Student: The target is a DUF1697 domain-containing protein from Bacteroidota, possibly a single domain of it: MADLKKLCESLGLKNVQTYIQSGNLIFELEQPEPISVLEARLQKAFSEAFGFGIPVLIRTAAEWADSIAKNPFLNEEHLDIDRLHLTCLKELPSPDLLEKIKTFQYLPDRFEIVGRDVFIFCAAGYGTSKLVNSFFESKLKTQATTRNWKTVMQLNEMIMNK

The starting design is a 71-residue minibinder: SSARRRRYYKKVKAYLKEMAGKGLNKRETHDFYIMFYRAARDGKLKDDKAFEKFFKELKKKAEEKLAAKAQ

In silico complex, binder last:
């Protein structure tokens, strides 16, 4: 993580913070650039530095807060929030793929898709669920990354405390 | 601005930490943070006046939760 932070700083990222070994970074840009351009630039730099492909998915602070606010499972008062996950999609899925993925049911585990966010409830925990990152990447034909809800909230707390 | 929103967040955080010490549980505390983020999304935190109205409502709901636990 320290090597990753130094690399990020050399690439023009400011105030870089890391969170746990799952590859979470919080940073600022001095000079704005399109997110897709930044993702490609960082992915190339990280892959060259570490010798293997490292997918990069970037969300703004505003996007992250909005994702938290719109989680439909939070309307269920008695639901255990420790069973929630967020899968972030790199691309907006086509309407046809969104309709087809709804035919897959793995109750009591559930998911809801809003834009580029997949909200996931894993009743018995993530490790036994079929609603894993690769399932959504395959069905929605886009790169994705998944974080448990505790991590989602902690990243936002770090952003808000800056 | 984002600096203003962060200032409002810090006030809410301080209050919710105090209320957790008085008996708000993990889920209730989480839900009050969600209430804040939803208010921000919905444009209800544009200035200090709007924030104070929101914060008063949040405090009232938190006190109601604590009162119900005392029953």
């Amino acid at each position: 993580m320290a090597d990753l932070k130094k690399l990020c700083e050399s690439l023009g990222l400011k105030n870089v913070q890391t969170y746990i070994q799952s590859g979470n970074l919080i940073f600022e840009l001095e000079q704005p650039e399109p997110i897709s351009v930044l993702e490609a630039r960082l992915q190339k730099a990280f892959s060259e530095a570490f010798g293997f492909g490292i997918p990069v998915l970037i969300r703004t602070a505003a996007e992250w807060a909005d994702s938290i606010a719109k989680n439909p499972f939070l309307n269920e008062e008695h639901l255990d929030i420790d069973r929630l996950h967020l899968t972030c999609l790199k691309e907006l899925p086509s309407p046809d793929l969104l309709e087809k993925i709804k035919t897959f049911q793995y109750l009591p585990d559930r998911f809801e898709i809003v834009g580029r966010d997949v909200f996931i409830f894993c009743a018995a925990g993530y490790g036994t669920s079929k609603l894993v990152n690769s399932f959504f990447e395959s069905k929605l034909k886009t790169q994705a990354t998944t974080r448990n809800w505790k991590t989602v909230m902690q990243l936002n707390e770090m952003i808000m405390n800056k | 601005s984002s600096a203003r929103r962060r200032r409002y967040y810090k006030k809410v955080k301080a209050y919710l930490k105090e209320m957790a010490g008085k008996g708000l549980n993990k889920r209730e505390t989480h839900d009050f943070y969600i209430m804040f983020y939803r208010a921000a999304r919905d444009g209800k935190l544009k200035d200090d006046k709007a924030f104070e109205k929101f914060f008063k409502e949040l405090k009232k709901k938190a006190e109601e939760k604590l009162a119900a636990k005392a029953q």

Where do they meet?

Tutor: Mostly on the target's helices, around A69, L74, I81 and the stretch from W149 to N161, plus a loop carrying E76, E77 and L79. The binder's first helix lies against target M160 and N161. Its second supplies R27 at the loop, H30 and I34 against target L74 and M153, and Y37, R38 and R41 near target I68 and A69. Every structure and outcome here is computed, with no measured affinity behind it.

Student: Does the binder mutation R27→W make it a weaker binder?

Tutor: Yes, it is predicted to be weaker. R27 hydrogen-bonds to the backbone of target L74, E76, E77 and L79. Tryptophan gives that up and rests against target D80 and I81. A bulky, neutral ring probably suits this acidic loop less than a flexible, positive side chain.

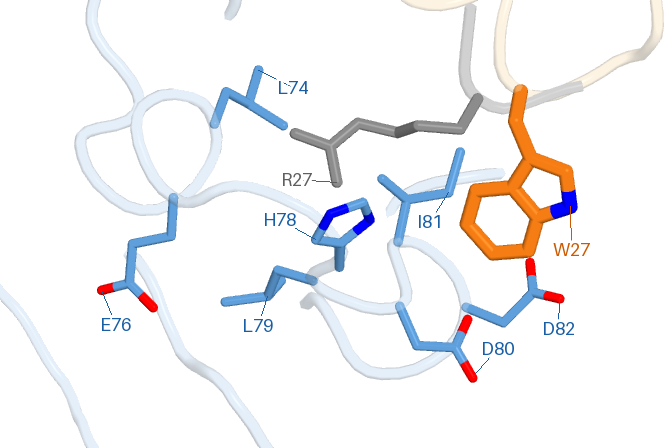
R27→W near target L74, E76 and L79, with the old side chain gray, the new one orange and target residues blue. Each close-up shows one of several predicted models, with close polar atoms joined by dashes; the description keeps to bonds found in a majority of the models.

Student: Does K13→R strengthen binding?

Tutor: No, predicted binding stays about the same. Both residues form a salt bridge with target E157, while a hydrogen bond to target N161 becomes simple contact. The charge is preserved, and the starting design remains the working design.

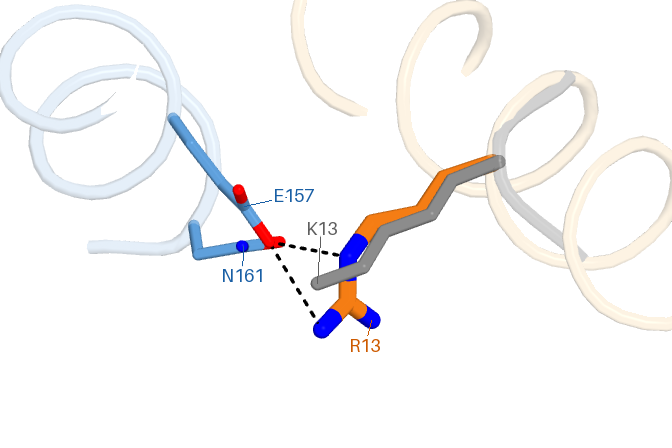
K13→R with target E157 and N161.

Student: Does S2→M strengthen or weaken the complex?

Tutor: It strengthens the modelled complex and is carried forward. Serine makes no steady contact, whereas methionine just grazes target A61 and M160. Binder R6 also gains a hydrogen bond to the backbone of target I159, while binder K26 loses its salt bridge with target D82. Extra hydrophobic cover may help, though such light contact is only a partial explanation.

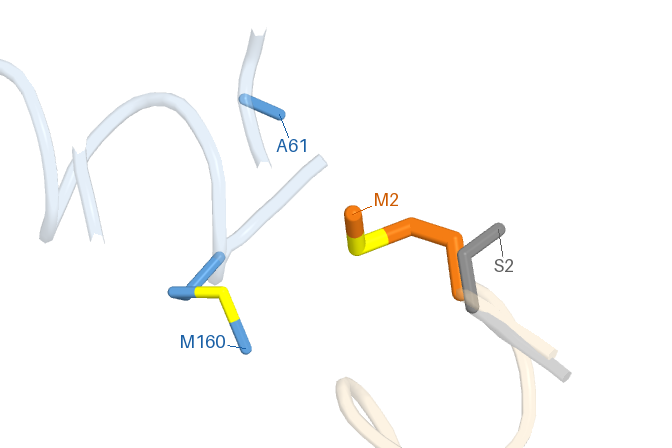
S2→M with target A61 and M160.

Student: Is R41→Y an upgrade or a downgrade?

Tutor: A predicted upgrade, and it joins the working design. Arginine touches only target A69; tyrosine lies across D66, A69 and K70. A flat ring plausibly covers this helix surface better, enough to outweigh the loss of binder K13's salt bridge with target E157.

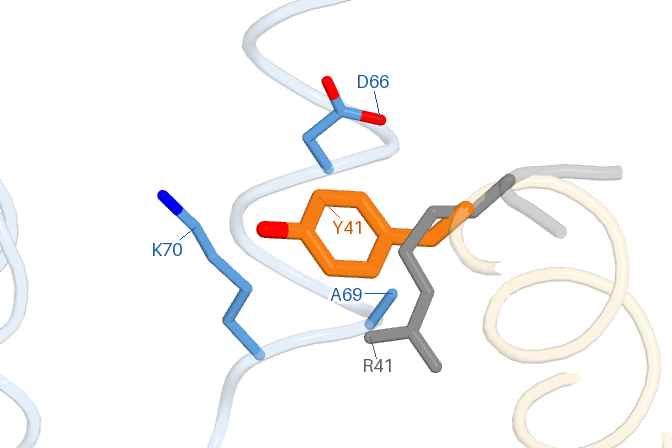
R41→Y with target D66, A69 and K70.

Student: Does R6→K retain, exceed or fall short of the working design's binding?

Tutor: It retains it in the prediction, so R6 stays. Lysine loses the hydrogen bond to target I159's backbone but still leans on target M160. That bond appears dispensable when a long, positive side chain remains.

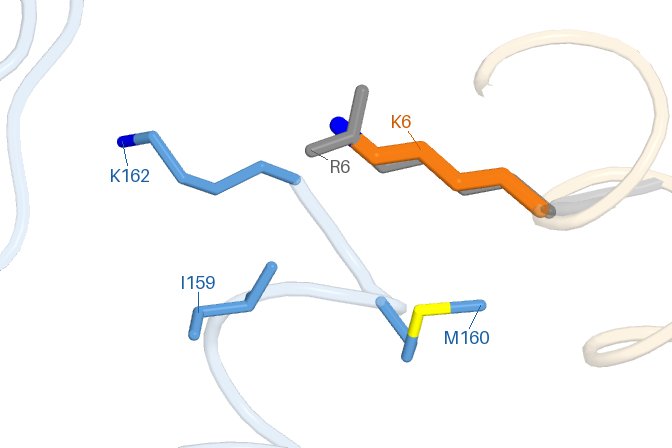
R6→K with target I159, M160 and K162.

Student: Up, down or flat after R6→D?

Tutor: Predicted binding is far down. Aspartate loses the same hydrogen bond and scarcely reaches target M160. Binder M2, R5 and K10 also lose their contacts with target A61, M160 and N161, respectively. Since lysine manages without the bond, the shorter reach or reversed charge is the likelier cause.

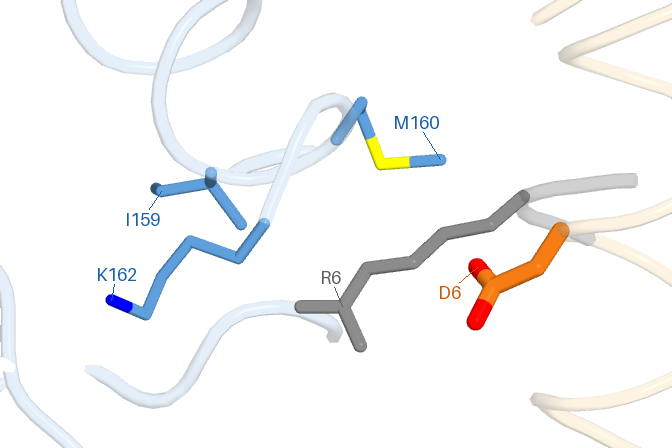
R6→D with target I159, M160 and K162.

Student: Would Y9→E leave us with a weaker binder?

Tutor: Yes, a much weaker one by prediction. Glutamate still touches target M160, as tyrosine does, but binder R5 and R6 lose that contact and M2 leaves target A61. New contacts, including a salt bridge from binder R5 to target D66, don't compensate. I infer that a ring suits the methionine better than a carboxylate, especially with acidic target E157 nearby.

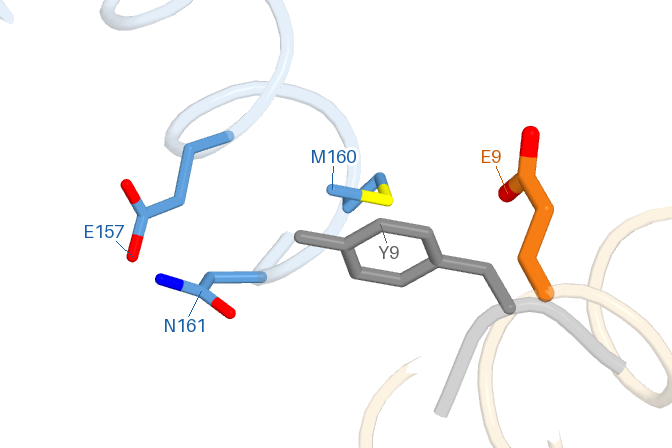
Y9→E with target E157, M160 and N161.

Student: Do M2→K, K13→R, R27→E and H30→E together strengthen binding?

Tutor: No, predicted binding gets far weaker, and the binder has no reliable placement from which to read new contacts. In the working design, H30 nestles against target L74, I81 and M153 and hydrogen-bonds to W149. Glutamate there would put a charge in hydrophobic surroundings, and E27 would face the acidic loop. Both are plausible problems, but neither is isolated.

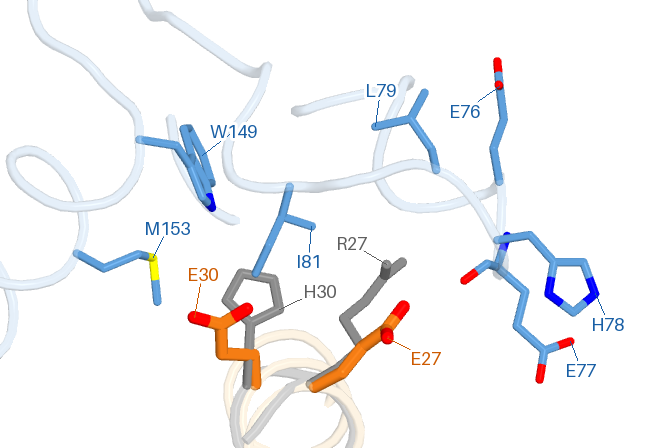
R27→E and H30→E, overlaid on the earlier pose, with target E76, E77, I81, W149 and M153.

Student: Does combining R6→Q, K10→E, R27→E and I34→F strengthen or weaken the complex?

Tutor: It greatly weakens the predicted complex, leaving the binding position uncertain. The original residues touch target M160, N161, the loop, and L74 and M153, respectively. The set removes positive charge facing an acidic surface, and phenylalanine might crowd the hydrophobic patch. The blame can't be divided among them.

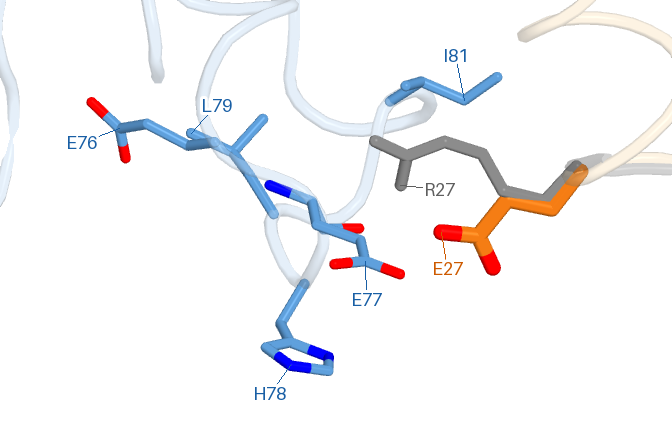
R27→E, overlaid on the earlier pose, with target E76, E77, H78, L79 and I81.

Student: Is the design with R27→E, T29→L, H30→E and Y41→L an upgrade or a downgrade?

Tutor: A large predicted downgrade, again without a dependable bound arrangement. T29 has no steady contact to lose, but the other mutations replace the loop's partner, the histidine beside target W149 and the ring over target A69. R27→E recurs in these combinations, which is suggestive, but it never appears alone.

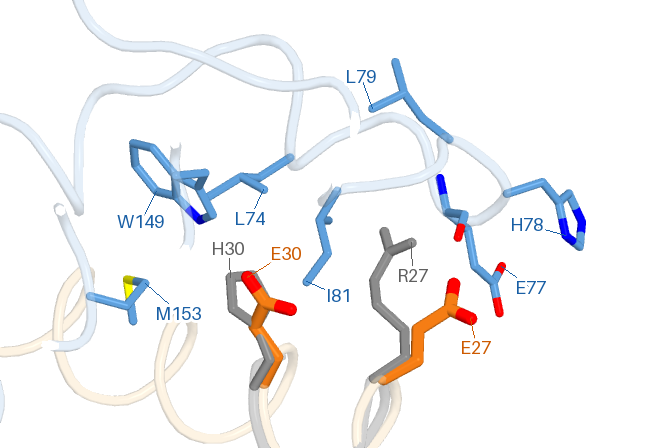
R27→E and H30→E, overlaid on the earlier pose, with target L74, E77, I81, W149 and M153.

Student: Does R27→K retain, exceed or fall short of the working design's binding?

Tutor: It is expected to retain it, and R27 stays. Lysine keeps contact with target I81 but drops the hydrogen bonds to the backbone of target E76, E77 and L79. That refines the tryptophan lesson: those bonds seem less important than having a slender, positive side chain beside the loop.

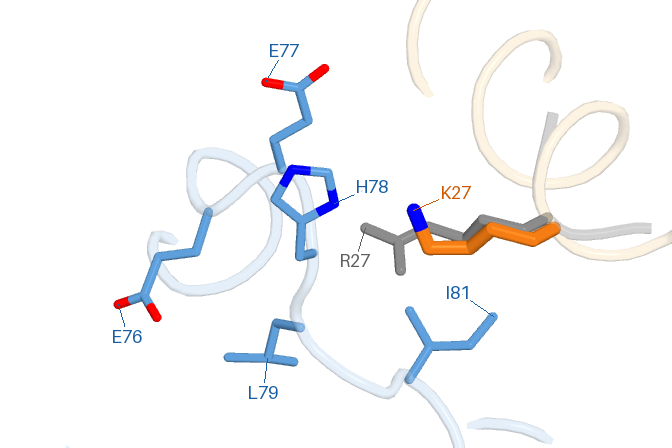
R27→K with target E76, E77, H78, L79 and I81.

Student: Up, down or flat after I34→M?

Tutor: Down, in the prediction. Methionine keeps isoleucine's contacts with target L74 and M153 and adds I68, and binder K13 regains its salt bridge with target E157. However, binder R38 loses its hydrogen bonds to the backbone of target A69 and N71. The longer side chain may disturb that neighbor, so touching more residues need not mean fitting better.

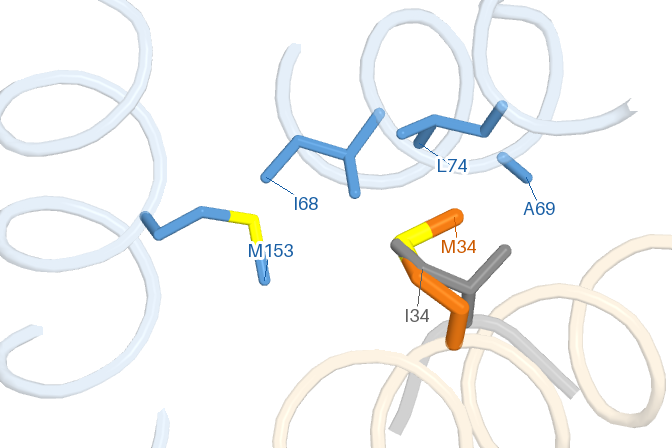
I34→M with target I68, A69, L74 and M153.

Student: Does R38→N make the binder weaker?

Tutor: Yes, far weaker as modelled. Arginine lies against target A69 and hydrogen-bonds to the backbone of A69 and N71, as well as to N75. Asparagine only brushes A69. The binder shifts, with its R6 moving from target I159 and M160 to N161. Asparagine is polar too, but probably too short to replace this anchor.

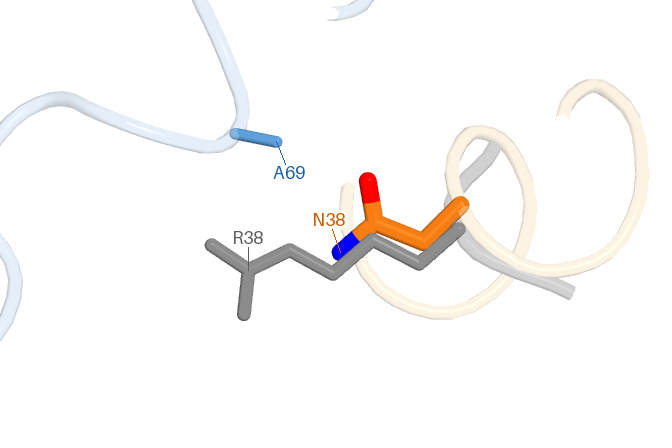
R38→N with target A69, the old binder overlaid on the new pose.

Student: Do R6→G, R27→A, I34→S and K65→M strengthen binding?

Tutor: No, computed binding is much weaker, and no trustworthy docking emerges. Binder K65 has no steady contact in the working design. The other mutations shrink side chains that reach target M160, the loop, and L74 and M153. Losing these together probably leaves too little interface, though their separate costs are unknown.

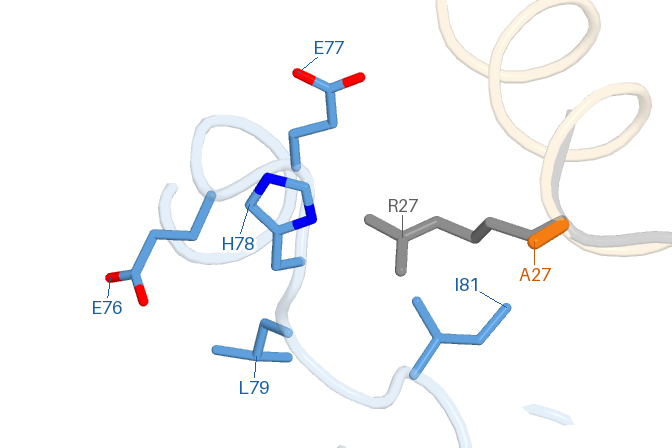
R27→A, overlaid on the earlier pose, with target E76, E77, H78, L79 and I81.

Student: Does I34→V strengthen or weaken the complex?

Tutor: Neither, by prediction, so I34 stays. Valine keeps target L74 and lets go of M153. Set beside methionine, this suggests that a compact, branched hydrophobic residue matters more here than reach.

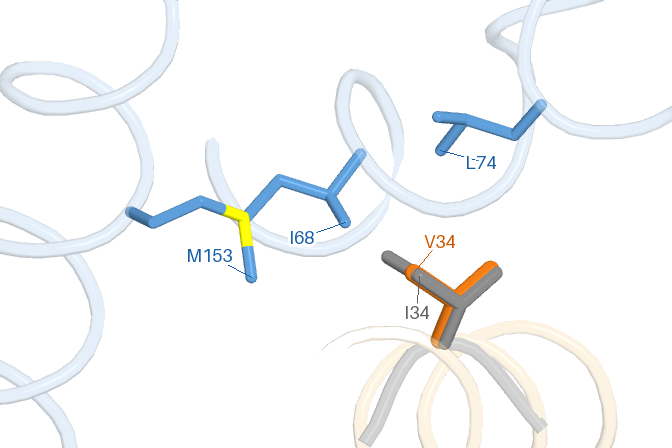
I34→V with target I68, L74 and M153.

Student: Is the combination of R5→L, R6→K, K13→R and Y37→F an upgrade or a downgrade?

Tutor: A predicted upgrade, and all four enter the working design. L5 and K6 keep contact with target M160, though K6 lacks the bond to target I159. R13 restores the salt bridge with target E157. F37 gives up tyrosine's hydrogen bond to target N156, still touches I68, N156 and M160, and adds A65.

R6→K and K13→R are each neutral alone in earlier designs, which hints that the more hydrophobic L5 or F37 helps. Neither is tested separately, and the mutations may cooperate.

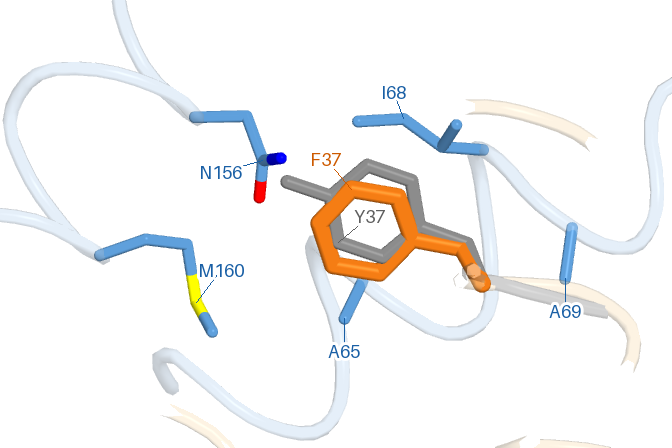
Y37→F with target A65, I68, A69, N156 and M160.

Student: Does K6→Y retain, exceed or fall short of this working design's binding?

Tutor: It is predicted to fall short. Tyrosine touches target M160 just as lysine does, but binder M2 loses M160 and binder F37 loses target I68. The ring may unsettle its neighbors. Taking arginine and aspartate into account, this position seems to prefer length, flexibility and positive charge.

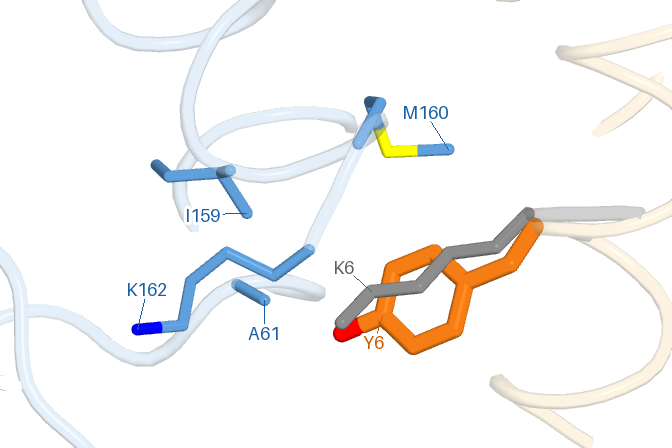
K6→Y with target A61, I159, M160 and K162.

Student: Up, down or flat after M2→S, K6→R, R13→K and Y41→R?

Tutor: Far down, as predicted binding goes. S2 gives up target A61, A62 and M160, and R41 keeps only target A69. Binder F37 also loses target A65 and I68. K13 keeps the salt bridge with target E157, and R6 regains its bond to target I159, but added polar contacts don't rescue the design. This fits the earlier individual gains from M2 and Y41, without apportioning the loss.

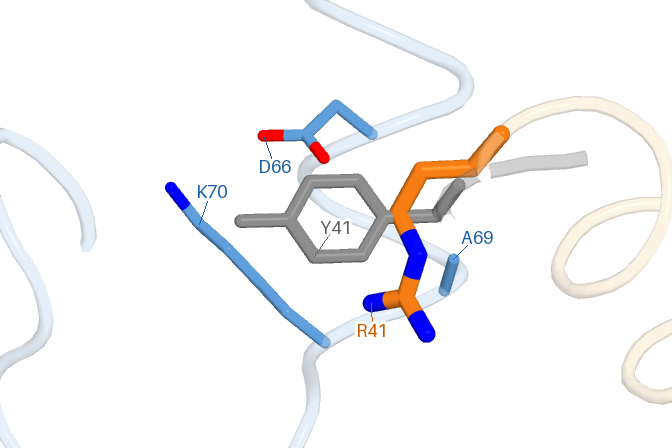
Y41→R with target D66, A69 and K70.

Student: Which design is best overall, and what does this target want?

Tutor: The best carries S2→M, R5→L, R6→K, K13→R, Y37→F and R41→Y. It is predicted to bind far better than the start, with a confidently modelled interface: SMARLKRYYKKVRAYLKEMAGKGLNKRETHDFYIMFFRAAYDGKLKDDKAFEKFFKELKKKAEEKLAAKAQ

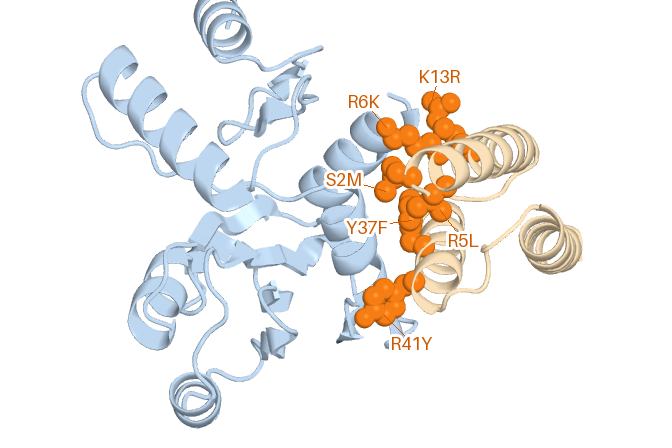
The final complex, with the target pale blue, the binder pale orange and side chains that differ from the start as orange spheres.

Tutor: The predictions favor hydrophobic cover around target M160 and along the helix from A61 to K70. On the binder, that means methionine at 2 and tyrosine at 9 and 41, with L5 and F37 supported only as part of a combination. Position 34 suits isoleucine or valine against target L74. H30 sits beside target W149, though it is never changed alone.

They also favor arginine or lysine at binder positions 6, 13 and 27, facing target M160, E157 and the acidic loop, and arginine at 38 to reach the target backbone at A69 and N71. They argue against acidic residues at 6 and 9, large rings at 6 and 27, methionine at 34, shortening R38 to asparagine, and shrinking or acidifying several interface residues at once.